# Side-chain choices in a nanobody against an Onygenales cupin

The target is a Cupin 2 conserved barrel domain-containing protein from Onygenales.

Target sequence: MSTQPAQRYITTHNSTGASVFDTTIPTTVPEIEFPGGQATLTVDYATEGFPTSLSDNRDIEIYKKHLATPPGIVLENGTVMRRVALKPGWTSPMYRTMSIDIGVIVDGSVELVLDSGESRLLNRGDVFVQRATMHKWRNASSTEPVTILGFIQPCAPLEVAGKLLEEEHPA

Starting nanobody, numbered sequentially along the chain: EVQLVESGGGLVQPGGSLTLSCAASGFTFSSYDYAWYRQAPGKKRELVAHIDIDGTIDYMDSVKGRFTISRDNAKNSVYLQMNSLRAEDTAVYYCAAFRFYDGPYSWGQGTLVTVSS

The predicted pose of the binder on its target:
């Protein structure tokens, strides 16, 4: 059971206005393998603009474009729903995105490690809210992958301790 | 605006060579990793070669020893030297810019490589 691709369902309206399931997008989401083979990604939905426009299936058409050419973790004027699977024993680099990241551990466990040295082990069902913090993910299990589902939105400029925060990447 | 533009594709005989180029603009080139992916008709897009910020390189097994990825931060360009080409290397080749945790951030439009006699 757990080896099958996760399904993603989209609802819409038919010509009489009744709520139905969309059938123009497959319920399986294509996986993208990261270089090095230690992680895989799916982009389960993406929107642009606030409020999100649903008229004439605009959001679905925008998502089809992102499905064909995946966005980065932060979509400048929108929301990305991403699912990331980290292989056993892998640790990400320390990084920051200028975003609010809201998510949940779908399966497995992972350490969320902050640049202060603080860390928390997040288990299946635990949720997180990251507020442009410098962090890394560590899957310390030697046998079990972890799956993380996240909703990522850009944040307005943020000053902390007299410094305007910026996106940071590993050296 | 972020752009990646591939060039250098074409028709080549088995055993031949091609150099693909990818010119990047609209972002700080040296701050990203780069990869070449390829997609043959009816197949999923597959990772061919990757070069990170530090110059660390990975290749898919079937191209090791035949393909060389490189980056030139002064020219904002990424290259893929392809030698000893085989029919199974026929595909559209895509340059991608990405950050390690992010996956591919931006793609070029692709350049077609056809290996046939």
């Amino acid at each position: 059971m757990s080896t099958q691709p996760a399904q993603r369902y989209i609802t819409t309206h038919n010509s009489t206005g009744a709520s139905v399931f969309d059938t123009t997008i497959p319920t399986t989401v294509p996986e993208i393998e990261f270089p090095g083979g230690q992680a895989t990604l799916t982009v389960d939905y993406a929107t642009e603009g606030f409020p999100t426009s649903l008229s004439d299936n605009r959001d679905i058409e925008i998502y089809k474009k992102h499905l064909a050419t995946p966005p980065g973790i932060v979509l400048e004027n929108g929301t990305v729903m991403r699912r990331v699977a980290l292989k056993p024993g892998w640790t990400s680099p320390m990084y920051r995105t200028m975003s609010i990241d809201i998510g949940v551990i779908v399966d497995g466990s992972v350490e969320l490690v902050l640049d202060s040295g603080e860390s928390r082990l997040l288990n299946r069902g635990d949720v997180f809210v990251q507020r442009a913090t410098m962090h890394k993910w560590r899957n310390a299990s030697s046998t079990e992958p972890v799956t993380i589902l996240g909703f990522i939105q850009p944040c307005a400029p943020l000053e902390v301790a007299g410094k305007l925060l910026e996106e940071e990447h590993p050296a | 605006e972020v752009q990646l533009v591939e060039s250098g594709g074409g028709l080549v005989q088995p055993g031949g060579s091609l150099t693909l180029s990818c010119a990047a603009s609209g972002f700080t080139f040296s701050s990203y990793d780069y990869a070449w992916y390829r997609q043959a008709p009816g197949k999923k897009r597959e990772l061919v070669a990757h070069i990170d910020i530090d110059g660390t390189i990975d290749y898919m097994d079937s191209v090791k020893g035949r393909f060389t990825i490189s980056r030139d931060n002064a020219k904002n360009s990424v290259y893929l030297q392809m030698n000893s080409l085989r029919a199974e290397d026929t595909a559209v080749y895509y340059c991608a810019a990405f950050r390690f945790y992010d996956g591919p951030y931006s793609w070029g439009q692709g350049t077609l490589v056809t290996v046939s006699s």

Every structure and effect described here comes from computational prediction, and none is measured.

## 1. Y101W

With Y101W installed in CDR3, the nanobody is predicted to be an equivalent binder. Y101 rests against target H169, whereas tryptophan lies among target F34, L86, W90, S92, P93, Y95 and W137. The larger ring reaches a broad, aromatic-rich patch for no net gain, so contacts alone are a poor guide here. The starting design remains the template.

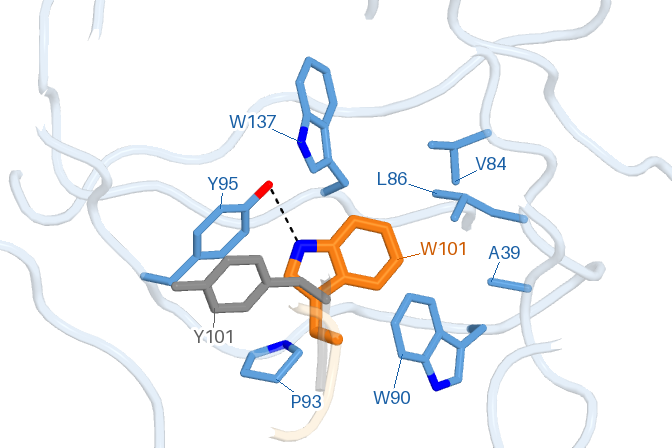
Y101W, with the old side chain in gray, the new one in orange and target residues including W90, Y95 and W137 in blue. The close-ups each come from a single predicted structure, whose polar contacts are dashed; the description keeps to bonds found in a majority of the models.

## 2. R99S

The R99S mutant's predicted affinity for the target decreases. In the template, R99 of CDR3 forms a salt bridge with target E167, which a short, neutral serine cannot supply. That loss may matter, but the mutant's placement is too uncertain to say what serine touches. R99 stays.

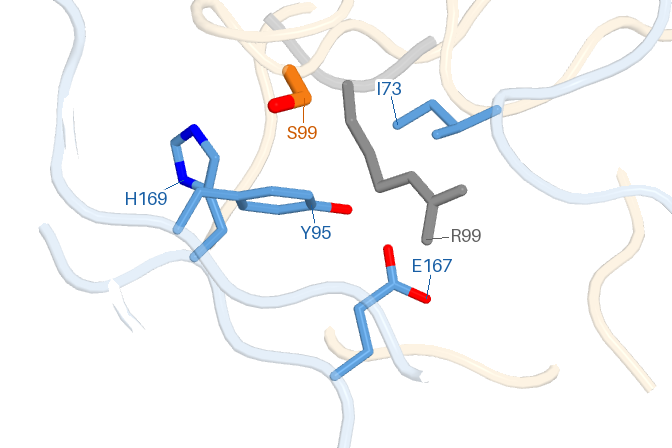
R99S, shown with target I73, Y95, E167 and H169.

## 3. F100V

On this prediction, F100V would make binding stronger. The CDR3 phenylalanine lies against target W90 and P93, while valine only grazes target F34. Reduced contact does not explain the gain, though a smaller side chain may let the loop settle more easily. This mutant becomes the template.

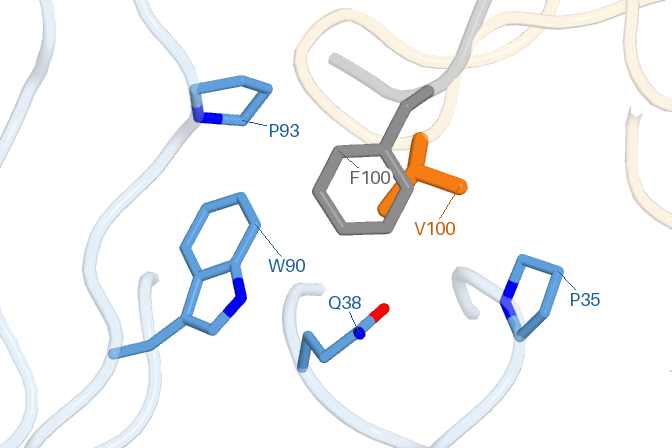
F100V, shown with target P35, Q38, W90 and P93.

## 4. Y101I

The binder is altered by Y101I, and its modelled grip loosens. Tyrosine now contacts target S92, P93 and P170. Isoleucine trades P170 for target Y95 and makes a backbone hydrogen bond to target R82, while binder V100 gains contact with target P93. These additions apparently cannot replace the reach of tyrosine's flat ring, and Y101 is retained.

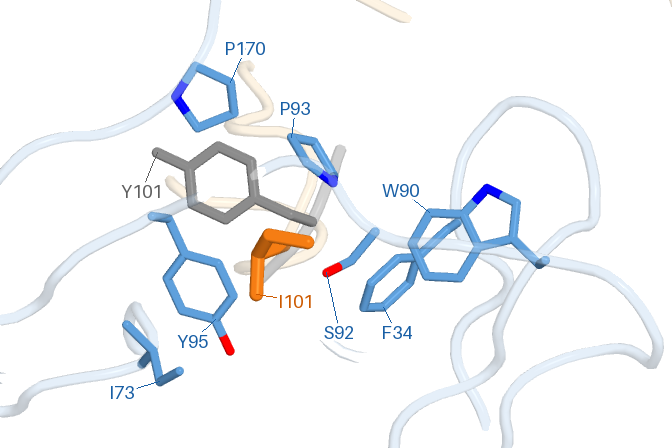
Y101I amid target S92, P93, Y95 and P170.

## 5. D102E

With D102E in CDR3, the nanobody is expected to prove a superior binder. Both acids touch target I73 and make a backbone hydrogen bond to target R82, but glutamate, one methylene longer, also reaches target Y95. Nearby, binder F98 gains contact with target F34, and binder R99 hydrogen-bonds to target H169. The extra length seems to improve the fit of the whole loop. D102E joins F100V in the template.

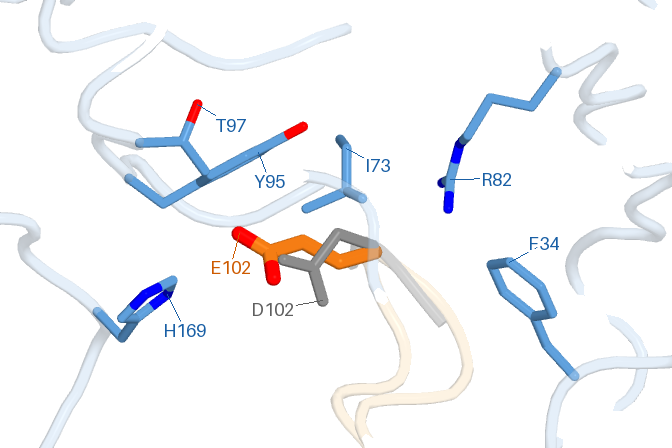
D102E, shown with target I73, R82 and Y95.

## 6. H50V

Computed affinity falls for the CDR2 mutant H50V. Valine touches target P35 just as histidine does, but binder F98 loses target F34 and binder P104 loses target L41. The cost may therefore be indirect, with histidine helping to position CDR3. The template keeps H50.

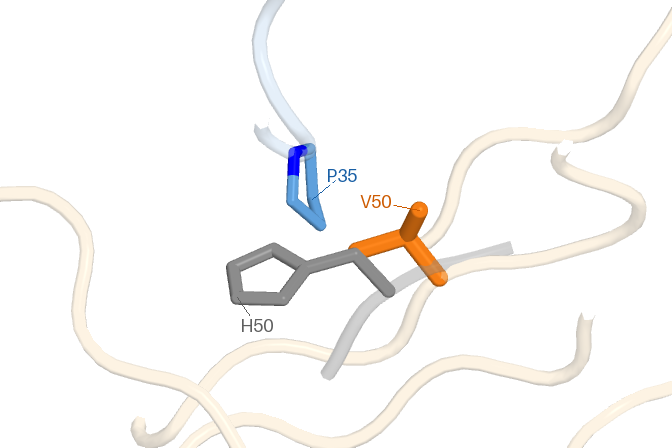
H50V beside target P35.

## 7. V100L

V100L would, by this prediction, make binding no different. In the current template valine contacts target P35, and leucine does the same. Either aliphatic side chain appears adequate against the nonpolar proline ring, and leucine's extra carbon finds no new partner. V100 is carried forward.

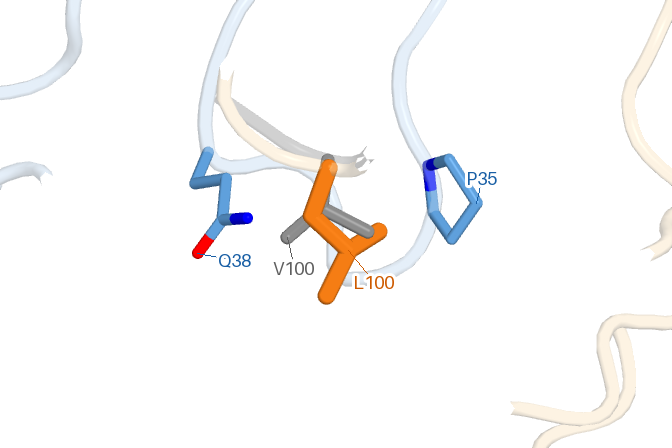
V100L beside target P35 and Q38.

## 8. Y101F

The mutation Y101F loosens the binder's predicted hold. Tyrosine lies against target W90, S92, P93, Y95, H169 and P170, and hydrogen-bonds to H169. Phenylalanine, lacking the hydroxyl, leaves P93, H169 and P170 for target L86 and W137, and binder F98 loses target F34. The hydroxyl plausibly holds the ring near a polar partner, and tyrosine stays.

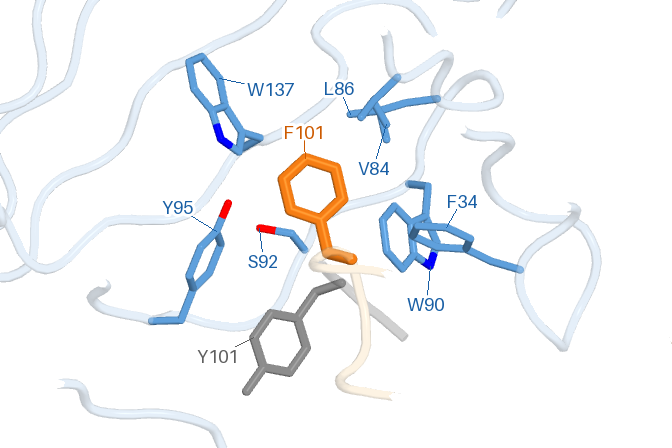
Y101F amid target L86, W90, Y95 and W137.

## 9. Y101W

With Y101W installed on the present template, the nanobody is predicted to be an inferior binder. Tryptophan preserves most of tyrosine's packing but gives up target S92 and the hydrogen bond to target H169. The same mutation is neutral in mutant 1, perhaps because tyrosine has no such bond to lose there. A mutation's effect can depend on its background. The template is unchanged.

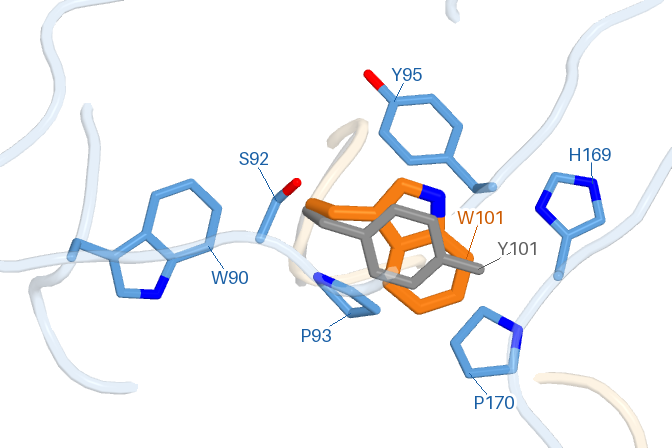
Y101W, shown with target W90, S92, H169 and P170.

## 10. R99K

The R99K mutant's modelled affinity decreases. Lysine keeps arginine's packing and hydrogen bond with target H169 and even adds a salt bridge to target E167. These local contacts do not explain the decline, although binder Y101 does lose target W90. Positive charge alone seems insufficient, and R99 remains.

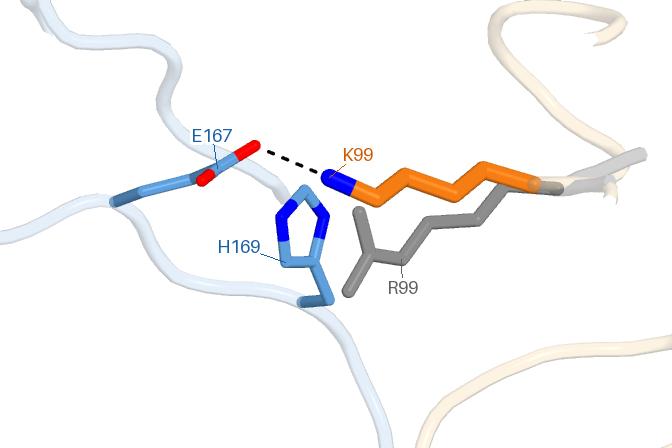
R99K beside target E167 and H169.

## 11. Y105R

On this prediction, Y105R would make binding far stronger. The CDR3 tyrosine only brushes target P71 and G72, whereas arginine forms a salt bridge with target E167. The nanobody shifts, and its framework residue L47 gains a backbone hydrogen bond to target E33 and packing against E33 and F34.

In exchange, binder Y101 loses target W90 and P170, and binder E102 loses target Y95. The new charge pair and closer framework fit appear to outweigh those losses easily. Y105R enters the template.

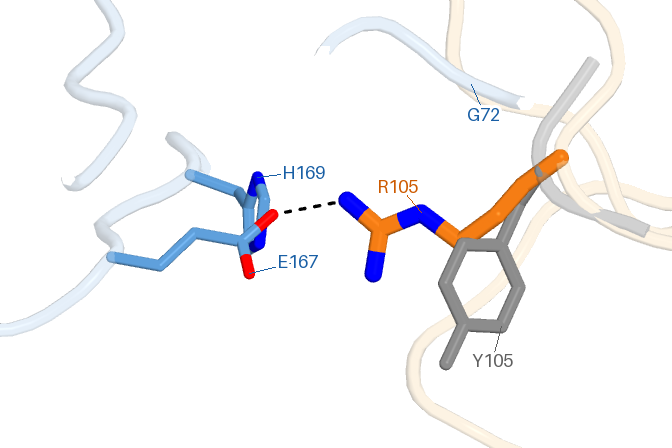
Y105R, shown with target G72, E167 and H169.

## 12. E102W

The binder is altered by E102W, and its computed grip loosens greatly. Glutamate now contacts target G72 and I73 and hydrogen-bonds to the I73 backbone, despite lying near the like-charged target E167. Tryptophan lies against target I73, R82 and Y95 but lacks that bond. The nanobody moves, restoring its Y101 contact with target W90 while pulling its L47 off target E33 and F34. Added bulk seems a poor trade for a polar anchor, and E102 stays.

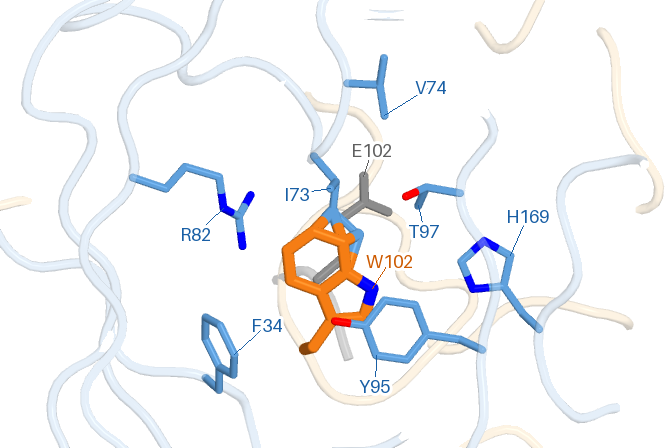
E102W amid target I73, R82 and Y95.

## 13. H50T

With H50T in place, the nanobody is expected to be a poorer binder. Threonine still touches target P35, and binder R45 and W107 gain contact with target I32, but binder L47 loses target E33 and F34. As with valine, a small branched residue preserves the local contact while apparently disturbing the fit elsewhere. H50 is retained.

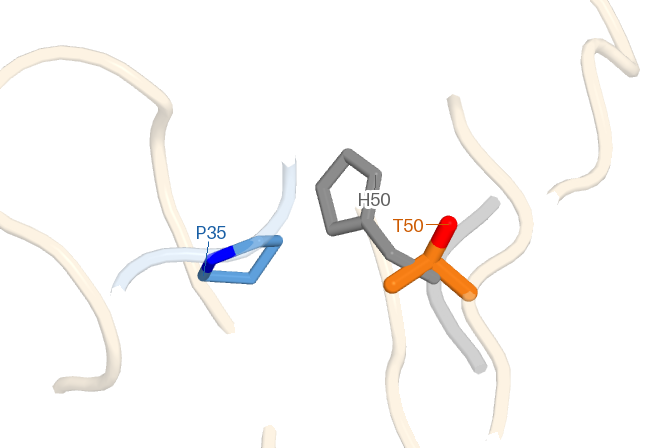
H50T beside target P35.

## 14. R99S

Predicted affinity drops when R99S is made on this template. Arginine lies against target H169 and hydrogen-bonds to it, while serine merely skims target F34. Binder L47 also loses target E33, and binder V100 loses target W90. Serine is probably too short to reach the target's E167–H169 segment, which would also fit mutant 2. The template keeps R99.

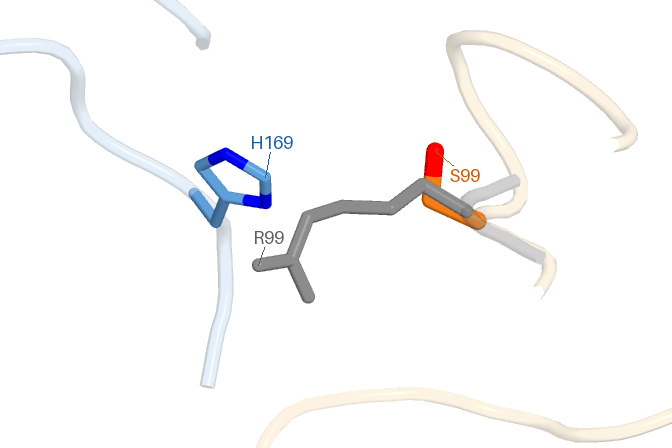
R99S beside target H169.

## 15. E102D

Reverting with E102D would make predicted binding far weaker. Aspartate retains contact with target I73 and the backbone hydrogen bond to target R82, but loses target G72 and the bond to the I73 backbone. Binder L47 loses packing with target E33 and F34, as does binder D58 with target P35. Since the charge is unchanged, reach is the likely difference. E102 remains.

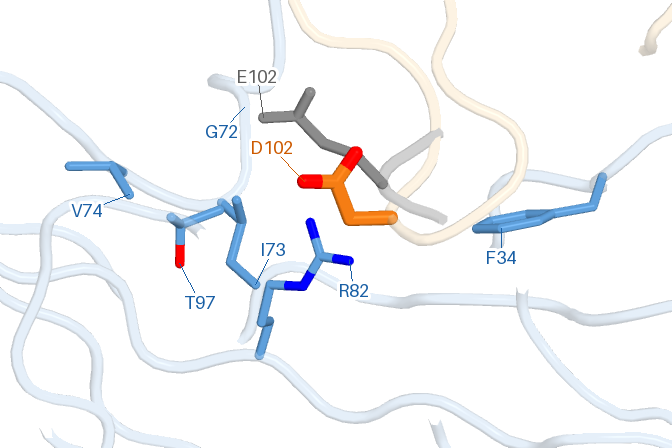
E102D, shown with target G72, I73 and R82.

## 16. E102M

The mutation E102M greatly slackens the modelled grip. Methionine touches target I73, Y95, T97 and H169 and keeps the backbone bond to target R82, but the bond to the I73 backbone disappears. The nanobody repositions, its Y101 regaining target W90 and its L47 leaving target E33 and F34. Taken with aspartate and tryptophan, this suggests that the site needs both length and a carboxylate. Glutamate stays.

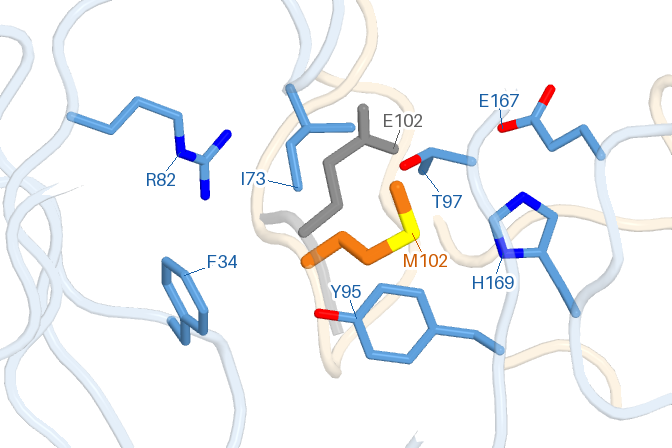
E102M amid target I73, Y95, T97 and H169.

## 17. R105L

With R105L installed, the nanobody is predicted to be a far inferior binder. Leucine cannot form the salt bridge to target E167 and scarcely reaches target G72. Binder Y101 recovers target P170, but binder L47 loses target E33 and F34. This reverses much of the change in mutant 11, supporting the idea that the charge pair helps seat the framework. R105 is kept.

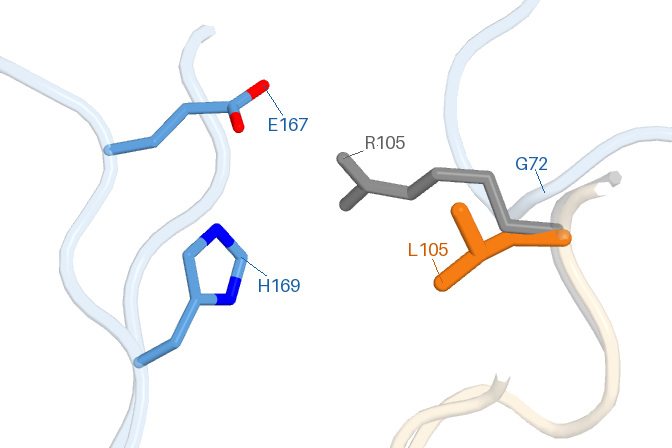
R105L, shown with target G72, E167 and H169.

## 18. P104N

The P104N mutant's computed affinity falls sharply. The CDR3 proline rests on target I32, while asparagine lies against target P71 and forms a backbone-to-backbone hydrogen bond with it. The nanobody shifts: its S31 meets target H169 and its V100 meets target F34 and Q38. However, framework Y37 loses target I32, and both Y37 and binder L47 lose their hydrogen bonds to target E33. Proline's rigid ring probably maintains a loop shape that permits those framework contacts. P104 stays.

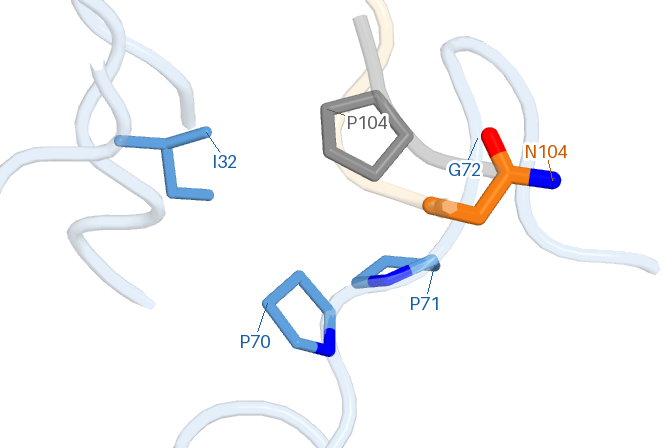
P104N, shown with target I32, P70, P71 and G72.

## What the predictions favor

The best design overall is mutant 11, F100V+D102E+Y105R, which is predicted to bind far more strongly than the starting nanobody.

Final sequence: EVQLVESGGGLVQPGGSLTLSCAASGFTFSSYDYAWYRQAPGKKRELVAHIDIDGTIDYMDSVKGRFTISRDNAKNSVYLQMNSLRAEDTAVYYCAAFRVYEGPRSWGQGTLVTVSS

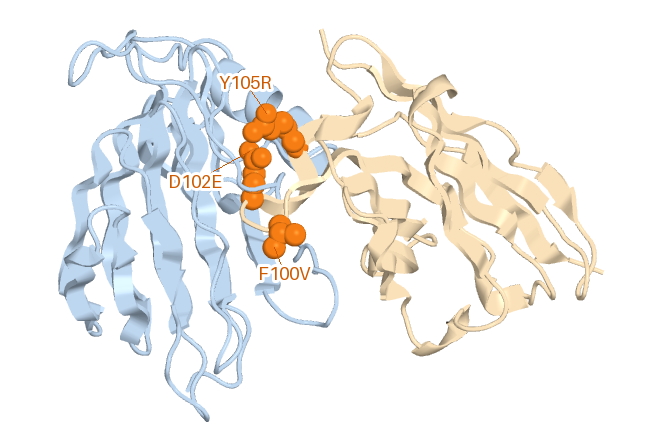
The whole final complex, with the target in pale blue, the binder in pale orange and the F100V+D102E+Y105R side chains as orange spheres.

This confidently modelled interface extends well beyond CDR3. Binder Y37, L47, H50, D58, F98 and P104 line the target's I32–G36 loop, while framework R45 and W107 meet target A68–P70. Other CDR3 residues engage target G72, I73 and R82, the patch around W90, and the region of E167 and H169.

The predictions most strongly favor a binder with arginine at 105 to pair with target E167, glutamate at 102 to reach the target's I73 backbone, and proline at 104 against target I32. They also prefer arginine at 99, tyrosine with its ring and hydroxyl at 101, histidine at 50, and a modest aliphatic residue such as valine or leucine at 100.

They disfavor phenylalanine at binder position 100, small branched residues at 50, hydrophobic replacements at 102 or 105, and even the conservative swaps R99K, Y101F and E102D. This target appears to reward polar groups with the reach to meet their partners, on a loop that lets the framework lie against target E33 and F34.